The target is a type-4 uracil-DNA glycosylase from Bacteria candidate phyla.

Target sequence: MDISRFDTLKELHEYYSVNNRCKLKKVATQPVYELEPPPSGIVFIGEAPGREEDKQGKPFVGAAGKLLDEMLKEISLTRKDVYVSNVVKYRPPNNREPTEEEKDACRVWLNAELLFINPKVIVTLGSHALDRFVSGAKVSASHGTAFSHPTDIPIFAMYHPAAALYNPELKGTVKKDFVRLKKFIDNGCKLENEEKEETLFDEEKQEVVNDILDL

Starting binder sequence: GARELFKRLARFIHAQYLEARDRINREYEAAGRADEAGFLRALQRAMNEVVRRLLRVKWWYEDSLQ

Predicted complex (target, then binder):
Amino acid sequence: MDISRFDTLKELHEYYSVNNRCKLKKVATQPVYELEPPPSGIVFIGEAPGREEDKQGKPFVGAAGKLLDEMLKEISLTRKDVYVSNVVKYRPPNNREPTEEEKDACRVWLNAELLFINPKVIVTLGSHALDRFVSGAKVSASHGTAFSHPTDIPIFAMYHPAAALYNPELKGTVKKDFVRLKKFIDNGCKLENEEKEETLFDEEKQEVVNDILDL
Amino acid sequence: GARELFKRLARFIHAQYLEARDRINREYEAAGRADEAGFLRALQRAMNEVVRRLLRVKWWYEDSLQ
């Protein structure tokens, strides 16, 4: 009946909450996601829901989420200005790290979510999120910097806010990295040496449209 | 399955483009066709945007097949 298209992000999430095969579905309270992306195109992707997120069905509402809120305020943003999600939509037992199988089970859901949102920048919070978009990159070496991506959406790497809860010495670093993120956003989310030019002719553009519509 | 989902998302993206194209045409006609260069640039930007978004559909779909 309602199978032709998704008119809202809510419908996309409802579809995947039923149709995903992540094993965590059996043990988590509910899937965790946001319903309304703001027009900013600023997207934060973390690792997985924690206890409070699992209870409320909302991402980043526990202690790490409160630190995220604090850091956003430092750069004159609020949660209303950004979209927040996770690589895995369900809480792992005891907040353990998600397995590769669990991340793979949520891969298509995350990809569809990001496609619907059409981000201007994807900000990764922690190693699981960074590895999802920039294979082999290390947060300790990459935090506060941006990467190119084949989708032409830049990936801005950051520590997960939880790291600053466990190691308060990192709070200054996280704060500094948010200032760097603000500068990146204010510069139009552009990588330093990139002015993207059109490389396709009009005939090729129509061919691309036709080919993808015939998937 | 993933193929069906990304096909639906591609159609959604294409529908947004058609709506933008139709709006651009209506605005140009409503303005008495006074700024042809601006009109053509707006059409080109809309086409470039839909191509960019559809290439992202292809990439995210292929990534989902892993």

All structures and outcomes here are computed predictions, and none has been confirmed by experiment.

Round 1. What does p.Arg8Ala, in the binder's first helix, do to the starting design?

Result: The modelled interface holds level, and the parent sequence, meaning the best design so far, is retained. Arg8 hydrogen-bonds to the backbone of target Ile3 and lies against Ile3, Ser4 and Arg5. Alanine reaches only Ser4, so the other contacts appear dispensable.

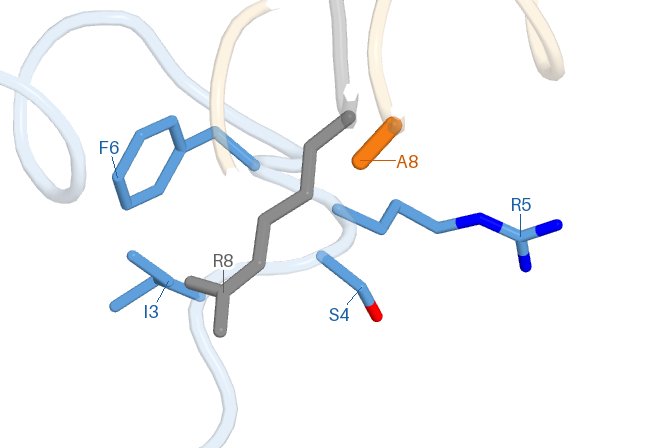
Binder p.Arg8Ala beside target Ile3, Ser4, Arg5 and Phe6, with the old side chain gray, the new one orange and target residues blue. Only one of the repeated predictions is pictured each time, with dashes for its possible hydrogen bonds; a bond that most other predictions lack is treated as absent in the text.

Round 2. How does the binder fare with p.Phe6Arg, in the same helix?

Result: It is less likely to bind, by the model. Phe6 rests on target Val108, Asn111, Ala112 and Leu115, whereas the arginine variant cannot be placed reliably. This largely nonpolar patch probably accommodates a charge poorly, and Phe6 stays.

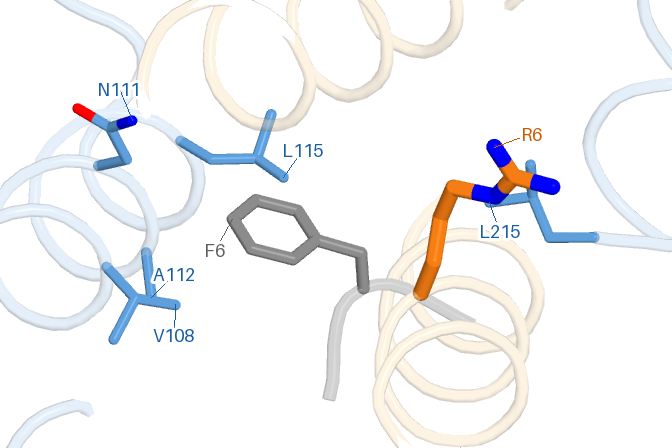
Binder p.Phe6Arg, overlaid on the parent's pose, near target Val108, Asn111, Ala112 and Leu115.

Round 3. What follows from p.Arg8Ala + p.Trp59Tyr, one replacement in each helix?

Result: The modelled interface improves, and both enter the parent sequence. Tyr59 lies against target His149, Pro150 and Thr151, as tryptophan does, and Ala8 again keeps only target Ser4. Binder Glu4 gains contact with target Ile3, while binder Phe12 leaves target Phe116. Since Ala8 alone is neutral, the smaller ring at 59 probably supplies the gain, though its contacts do not show how.

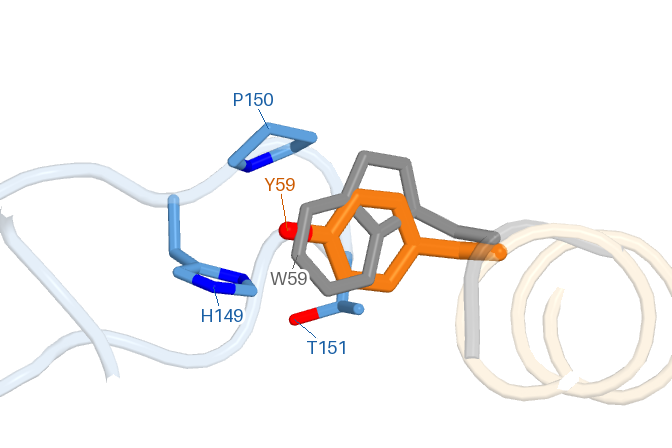
Binder p.Trp59Tyr beside target His149, Pro150 and Thr151.

Round 4. What is the effect of p.Leu55Ala, in the second helix?

Result: The model finds binding about equally likely, and Leu55 is retained. Leucine leans on target Val208, while alanine only grazes Ile212. Binder Phe12 now meets target Asp7 and Phe116, and binder Glu49 hydrogen-bonds to target Asn118, which may offset the loss.

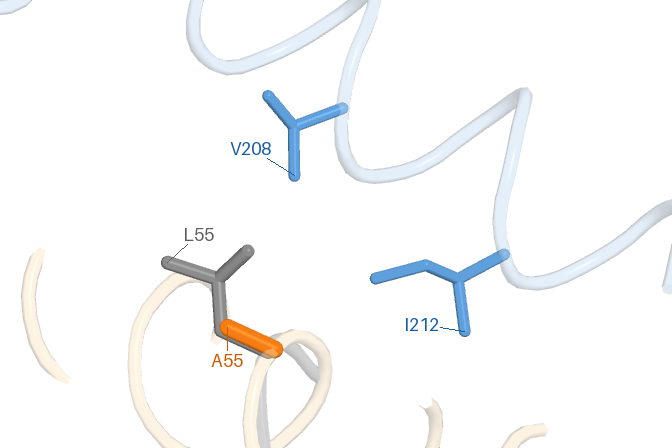
Binder p.Leu55Ala near target Val208 and Ile212.

Round 5. How does p.Phe12Arg, in the first helix, compare with the parent sequence?

Result: By the model, the variant is more likely to bind, and Arg12 is carried forward. Phe12 has no consistent partner in the parent, whereas arginine lies against target Phe116. Binder Leu9 also gains target Phe6, and binder Ala8 loses target Ser4. Arginine's long chain and flat, charged tip can pair well with an aromatic ring, which may explain the gain.

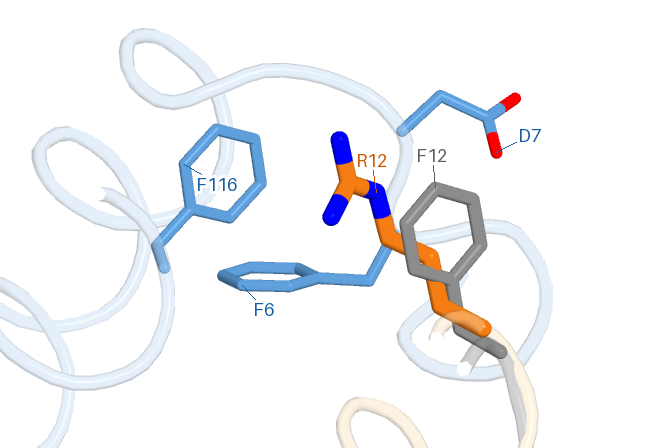
Binder p.Phe12Arg with target Phe6, Asp7 and Phe116.

Round 6. What happens with p.Asp63Ser, near the end of the second helix?

Result: The modelled interface deteriorates sharply, so Asp63 stays. Aspartate forms salt bridges with target Arg107 and Arg132, hydrogen-bonds to Asn111, and bonds to Arg107 through its own backbone. Serine scarcely reaches these residues and is probably too short to serve this positively charged site. Elsewhere, binder Arg3 settles against target Leu215, and binder Arg53 leaves target Asn118.

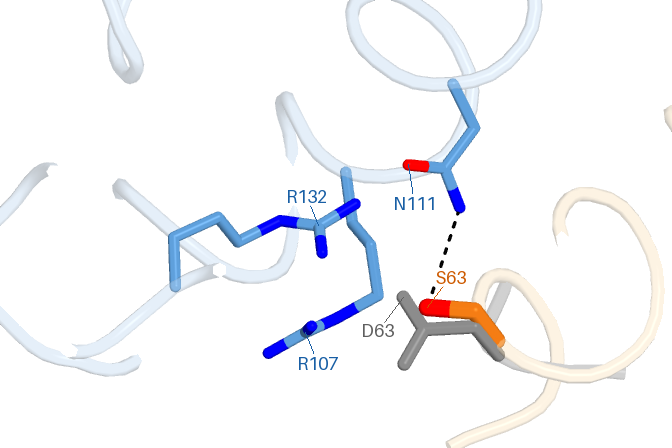
Binder p.Asp63Ser among target Arg107, Asn111 and Arg132.

Round 7. What comes of changing both helices with p.Leu9Pro + p.Val51Leu?

Result: Binding becomes less likely in the model, and neither is kept. Leu9 touches target Phe6, Ala112 and Leu115, but proline retains only Leu115. Binder Leu51 keeps valine's contact with target Lys205 and adds Val208. Among other shifts, binder Arg12 loses target Phe116. Proline tends to disrupt helices and is the likelier cause, although the replacements are not tested separately.

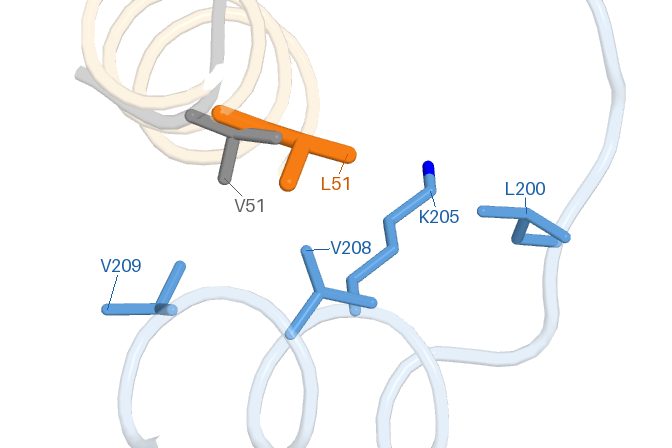
Binder p.Val51Leu near target Lys205, Val208 and Val209.

Round 8. How does the second helix take p.Asp63Thr?

Result: This variant is far less likely to bind, by the model, and is set aside. Threonine preserves the hydrogen bond to target Asn111 but loses aspartate's links to Arg107 and Arg132. New contacts from binder Leu5 to target Ala112 and binder Ala8 to target Ser4 do not compensate, suggesting that engaging the arginines is what matters.

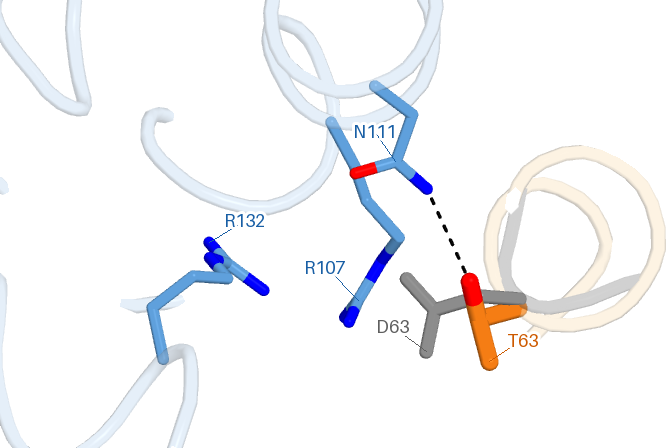
Binder p.Asp63Thr with target Arg107, Asn111 and Arg132.

Round 9. What do p.Arg3Ile + p.Asp63Tyr, at opposite ends of the binder chain, do together?

Result: The modelled interface deteriorates greatly, and the parent sequence stands. In the parent, Arg3 hydrogen-bonds to the backbone of target Leu215, and Asp63 bridges the target arginines. The variant has no dependable predicted placement, so its contacts cannot be read. Losing aspartate plausibly hurts, as in rounds 6 and 8, but Ile3 may contribute.

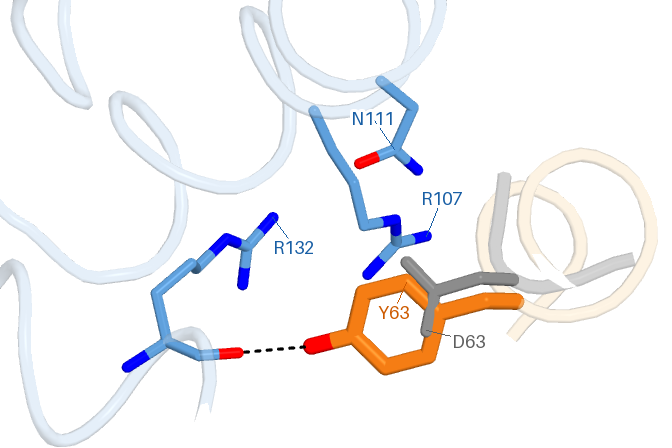
Binder p.Asp63Tyr shown with target Arg107, Asn111 and Arg132.

Round 10. Where does p.Phe6Met + p.Arg56Pro, spanning both helices, leave the design?

Result: By the model, it is much less likely to bind, and both are dropped. Of the target residues under the Phe6 ring, methionine keeps only Leu115. Pro56 still touches target Thr151 and Ile153 but lacks arginine's hydrogen bonds to Asn118 and the Thr151 backbone. Binder Lys58 gains a salt bridge to target Asp211, while binder Leu5, Leu9 and Arg12 lose contacts. Thinner packing, a proline-strained helix or both could be responsible.

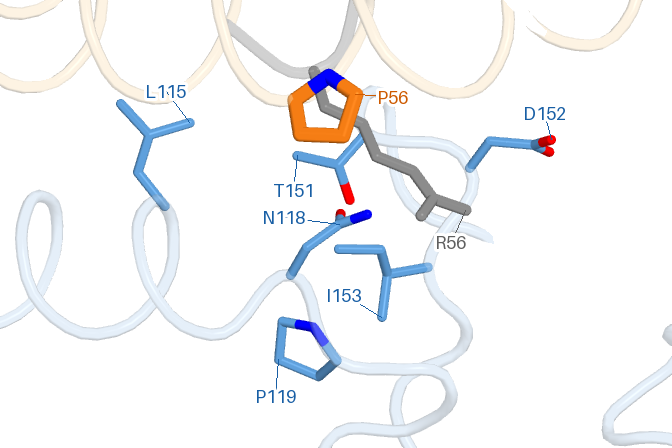
Binder p.Arg56Pro near target Asn118, Thr151 and Ile153.

Round 11. What is the outcome of p.Lys7Gln + p.Asp63Asn, again one in each helix?

Result: The modelled interface is about as good as before, and the parent sequence is unchanged. Lys7 only brushes target Leu213 and Leu215, whereas glutamine rests on Leu215 and hydrogen-bonds to its backbone. Asn63 gives up the salt bridges but hydrogen-bonds to target Arg107, Asn111 and Arg132. Its aspartate-like shape may preserve enough of the network, though Gln7 could be masking a cost.

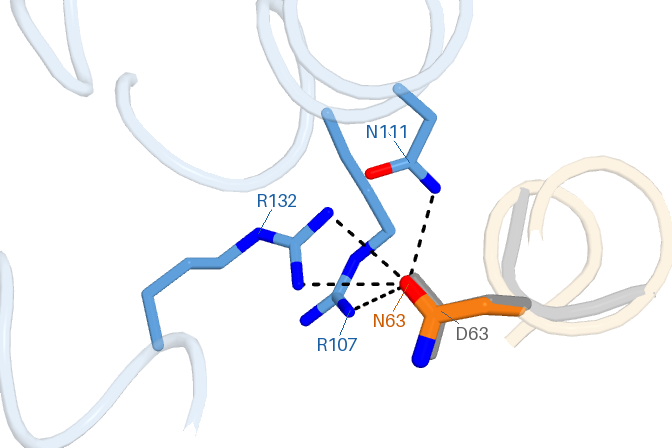
Binder p.Asp63Asn among target Arg107, Asn111 and Arg132.

Round 12. How does the design respond to p.Trp60Met, in the second helix?

Result: The modelled interface improves, and Met60 joins the parent sequence. Like tryptophan, it bonds through its backbone to target Asn111 and nestles against Asn111, Leu114, Leu115 and Thr151, but it does not reach Phe133 or His149. Other contacts shift, with binder Leu9 gaining target Phe116 and binder Leu55 replacing Val57 against target Ile212. A slimmer, flexible side chain may let the helices settle better.

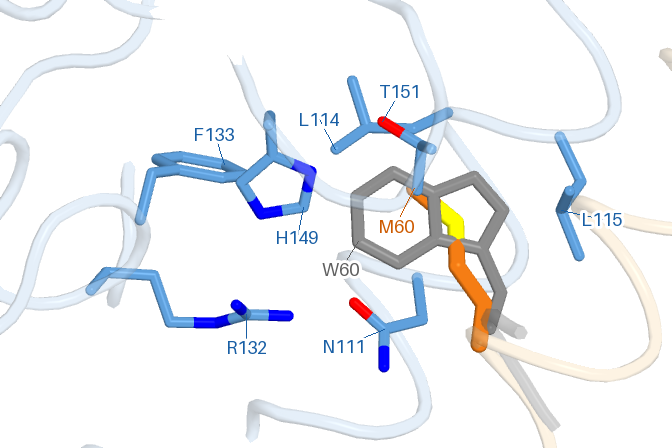
Binder p.Trp60Met with target Asn111, Leu114, Leu115, Phe133, His149 and Thr151.

Round 13. What about p.Gln44Ser + p.Arg56Ala, both in the second helix?

Result: The pair makes binding more likely, by the model, and both are adopted. Ser44 loses glutamine's hydrogen bond to target Asp202. Ala56 touches only target Thr151, giving up Ile153 and the hydrogen bonds to Asn118 and the Thr151 backbone. Binder Arg52 now bonds to target Asn118 and meets Asp152, so it may take over the role of Arg56. Neither replacement can be credited alone.

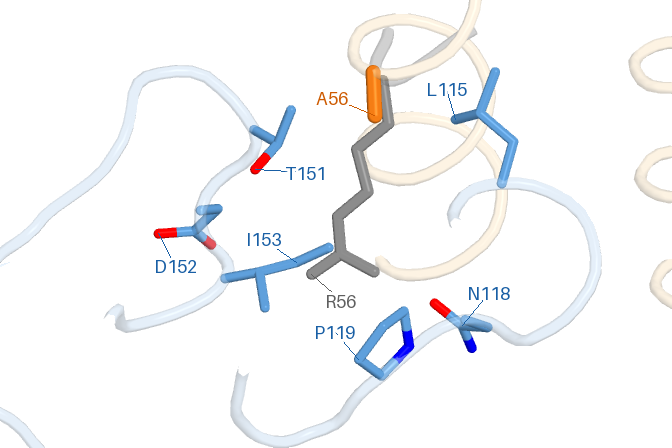
Binder p.Arg56Ala near target Asn118, Thr151, Asp152 and Ile153.

Round 14. What does p.Leu55Glu do in the second helix?

Result: Predicted binding hardly shifts, and Leu55 remains. Leucine contacts target Val208 and Ile212, while glutamate keeps only Val208. Together with round 4, this suggests a tolerant position.

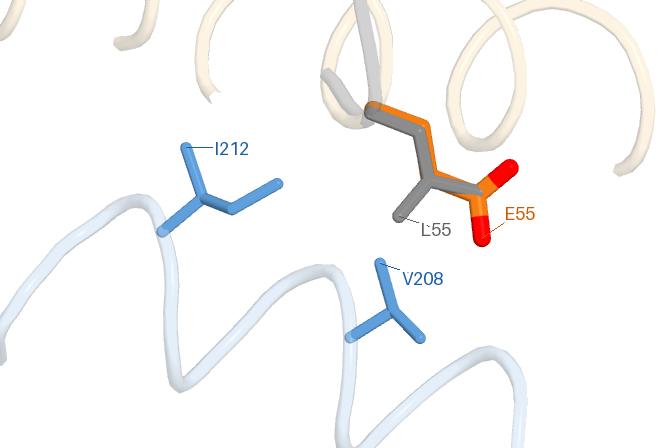
Binder p.Leu55Glu beside target Val208 and Ile212.

Round 15. How does p.Arg53Leu, in the same helix, turn out?

Result: The modelled interface deteriorates, so Arg53 is kept. Both side chains lie against target Asn118, and binder Leu5 even gains target Ala112, so the contacts do not explain the decline.

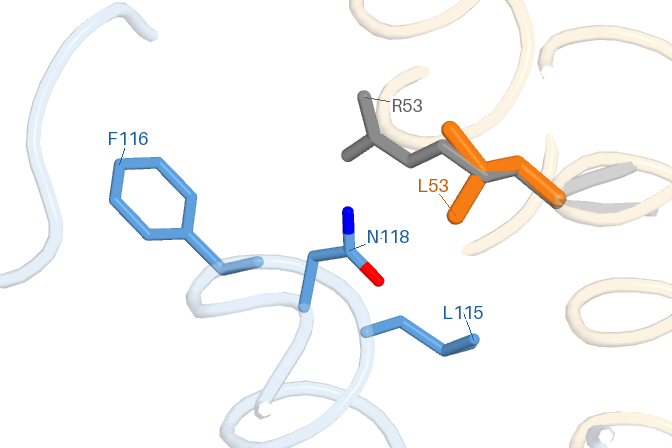
Binder p.Arg53Leu near target Leu115, Phe116 and Asn118.

Round 16. What follows from p.Phe6Tyr, in the first helix?

Result: The variant is about as likely to bind, by the model, and Phe6 stays. Tyrosine covers the same target residues, Val108, Asn111, Ala112 and Leu115, and adds hydrogen bonds to the Val108 and Ala112 backbones. Binder Ser64, however, loses its bond to target Asn111. The shared aromatic ring seems to be the useful feature.

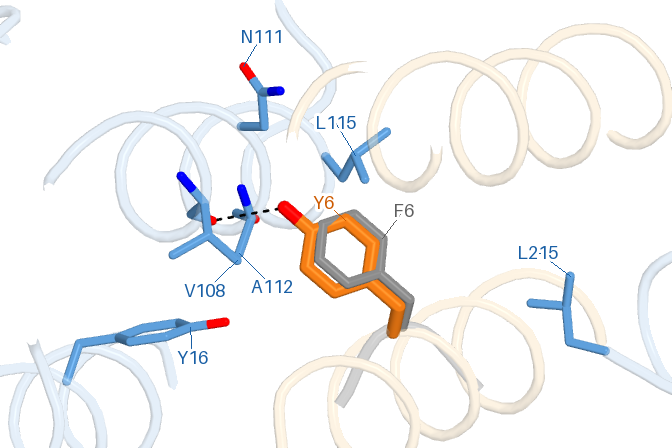
Binder p.Phe6Tyr with target Val108, Asn111, Ala112 and Leu115.

The best design overall comes from round 13 and carries p.Arg8Ala + p.Phe12Arg + p.Gln44Ser + p.Arg56Ala + p.Trp59Tyr + p.Trp60Met. Its interface is confidently predicted, and by the model it is far more likely to bind than the start.

Final binder sequence: GARELFKALARRIHAQYLEARDRINREYEAAGRADEAGFLRALSRAMNEVVRRLLAVKYMYEDSLQ

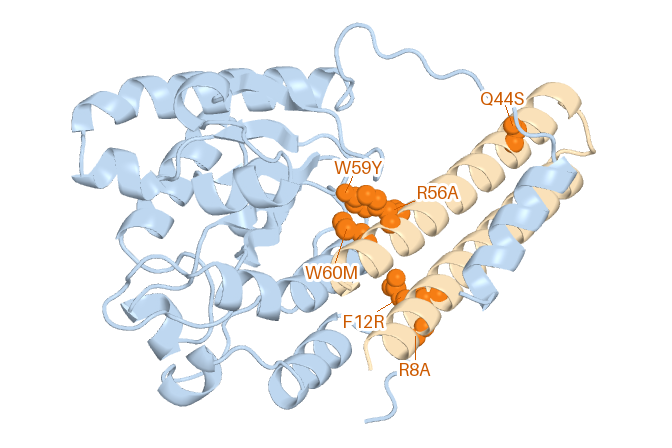
The whole final complex, with the target pale blue, the binder pale orange and side chains that differ from the start as orange spheres.

Against this target, the predictions favor nonpolar cover for the helical surface from target Val108 to Phe116: an aromatic ring at binder position 6, leucine at 9 and methionine over tryptophan at 60. They also favor aspartate at binder position 63, facing target Arg107, Asn111 and Arg132, with asparagine tolerated at least alongside binder Gln7.

Around that core, the model prefers arginine at binder positions 12 and 53, beside target Phe116 and Asn118 respectively, and probably tyrosine at 59, against the target loop from His149 to Thr151. Small side chains at binder positions 44 and 56 do well together, while 8 and 55 accept the alternatives tried. The predictions argue against arginine at binder position 6, leucine at 53 and residues at 63 that fail to engage the target arginines. Helical prolines also look best avoided, though they appear only alongside other replacements.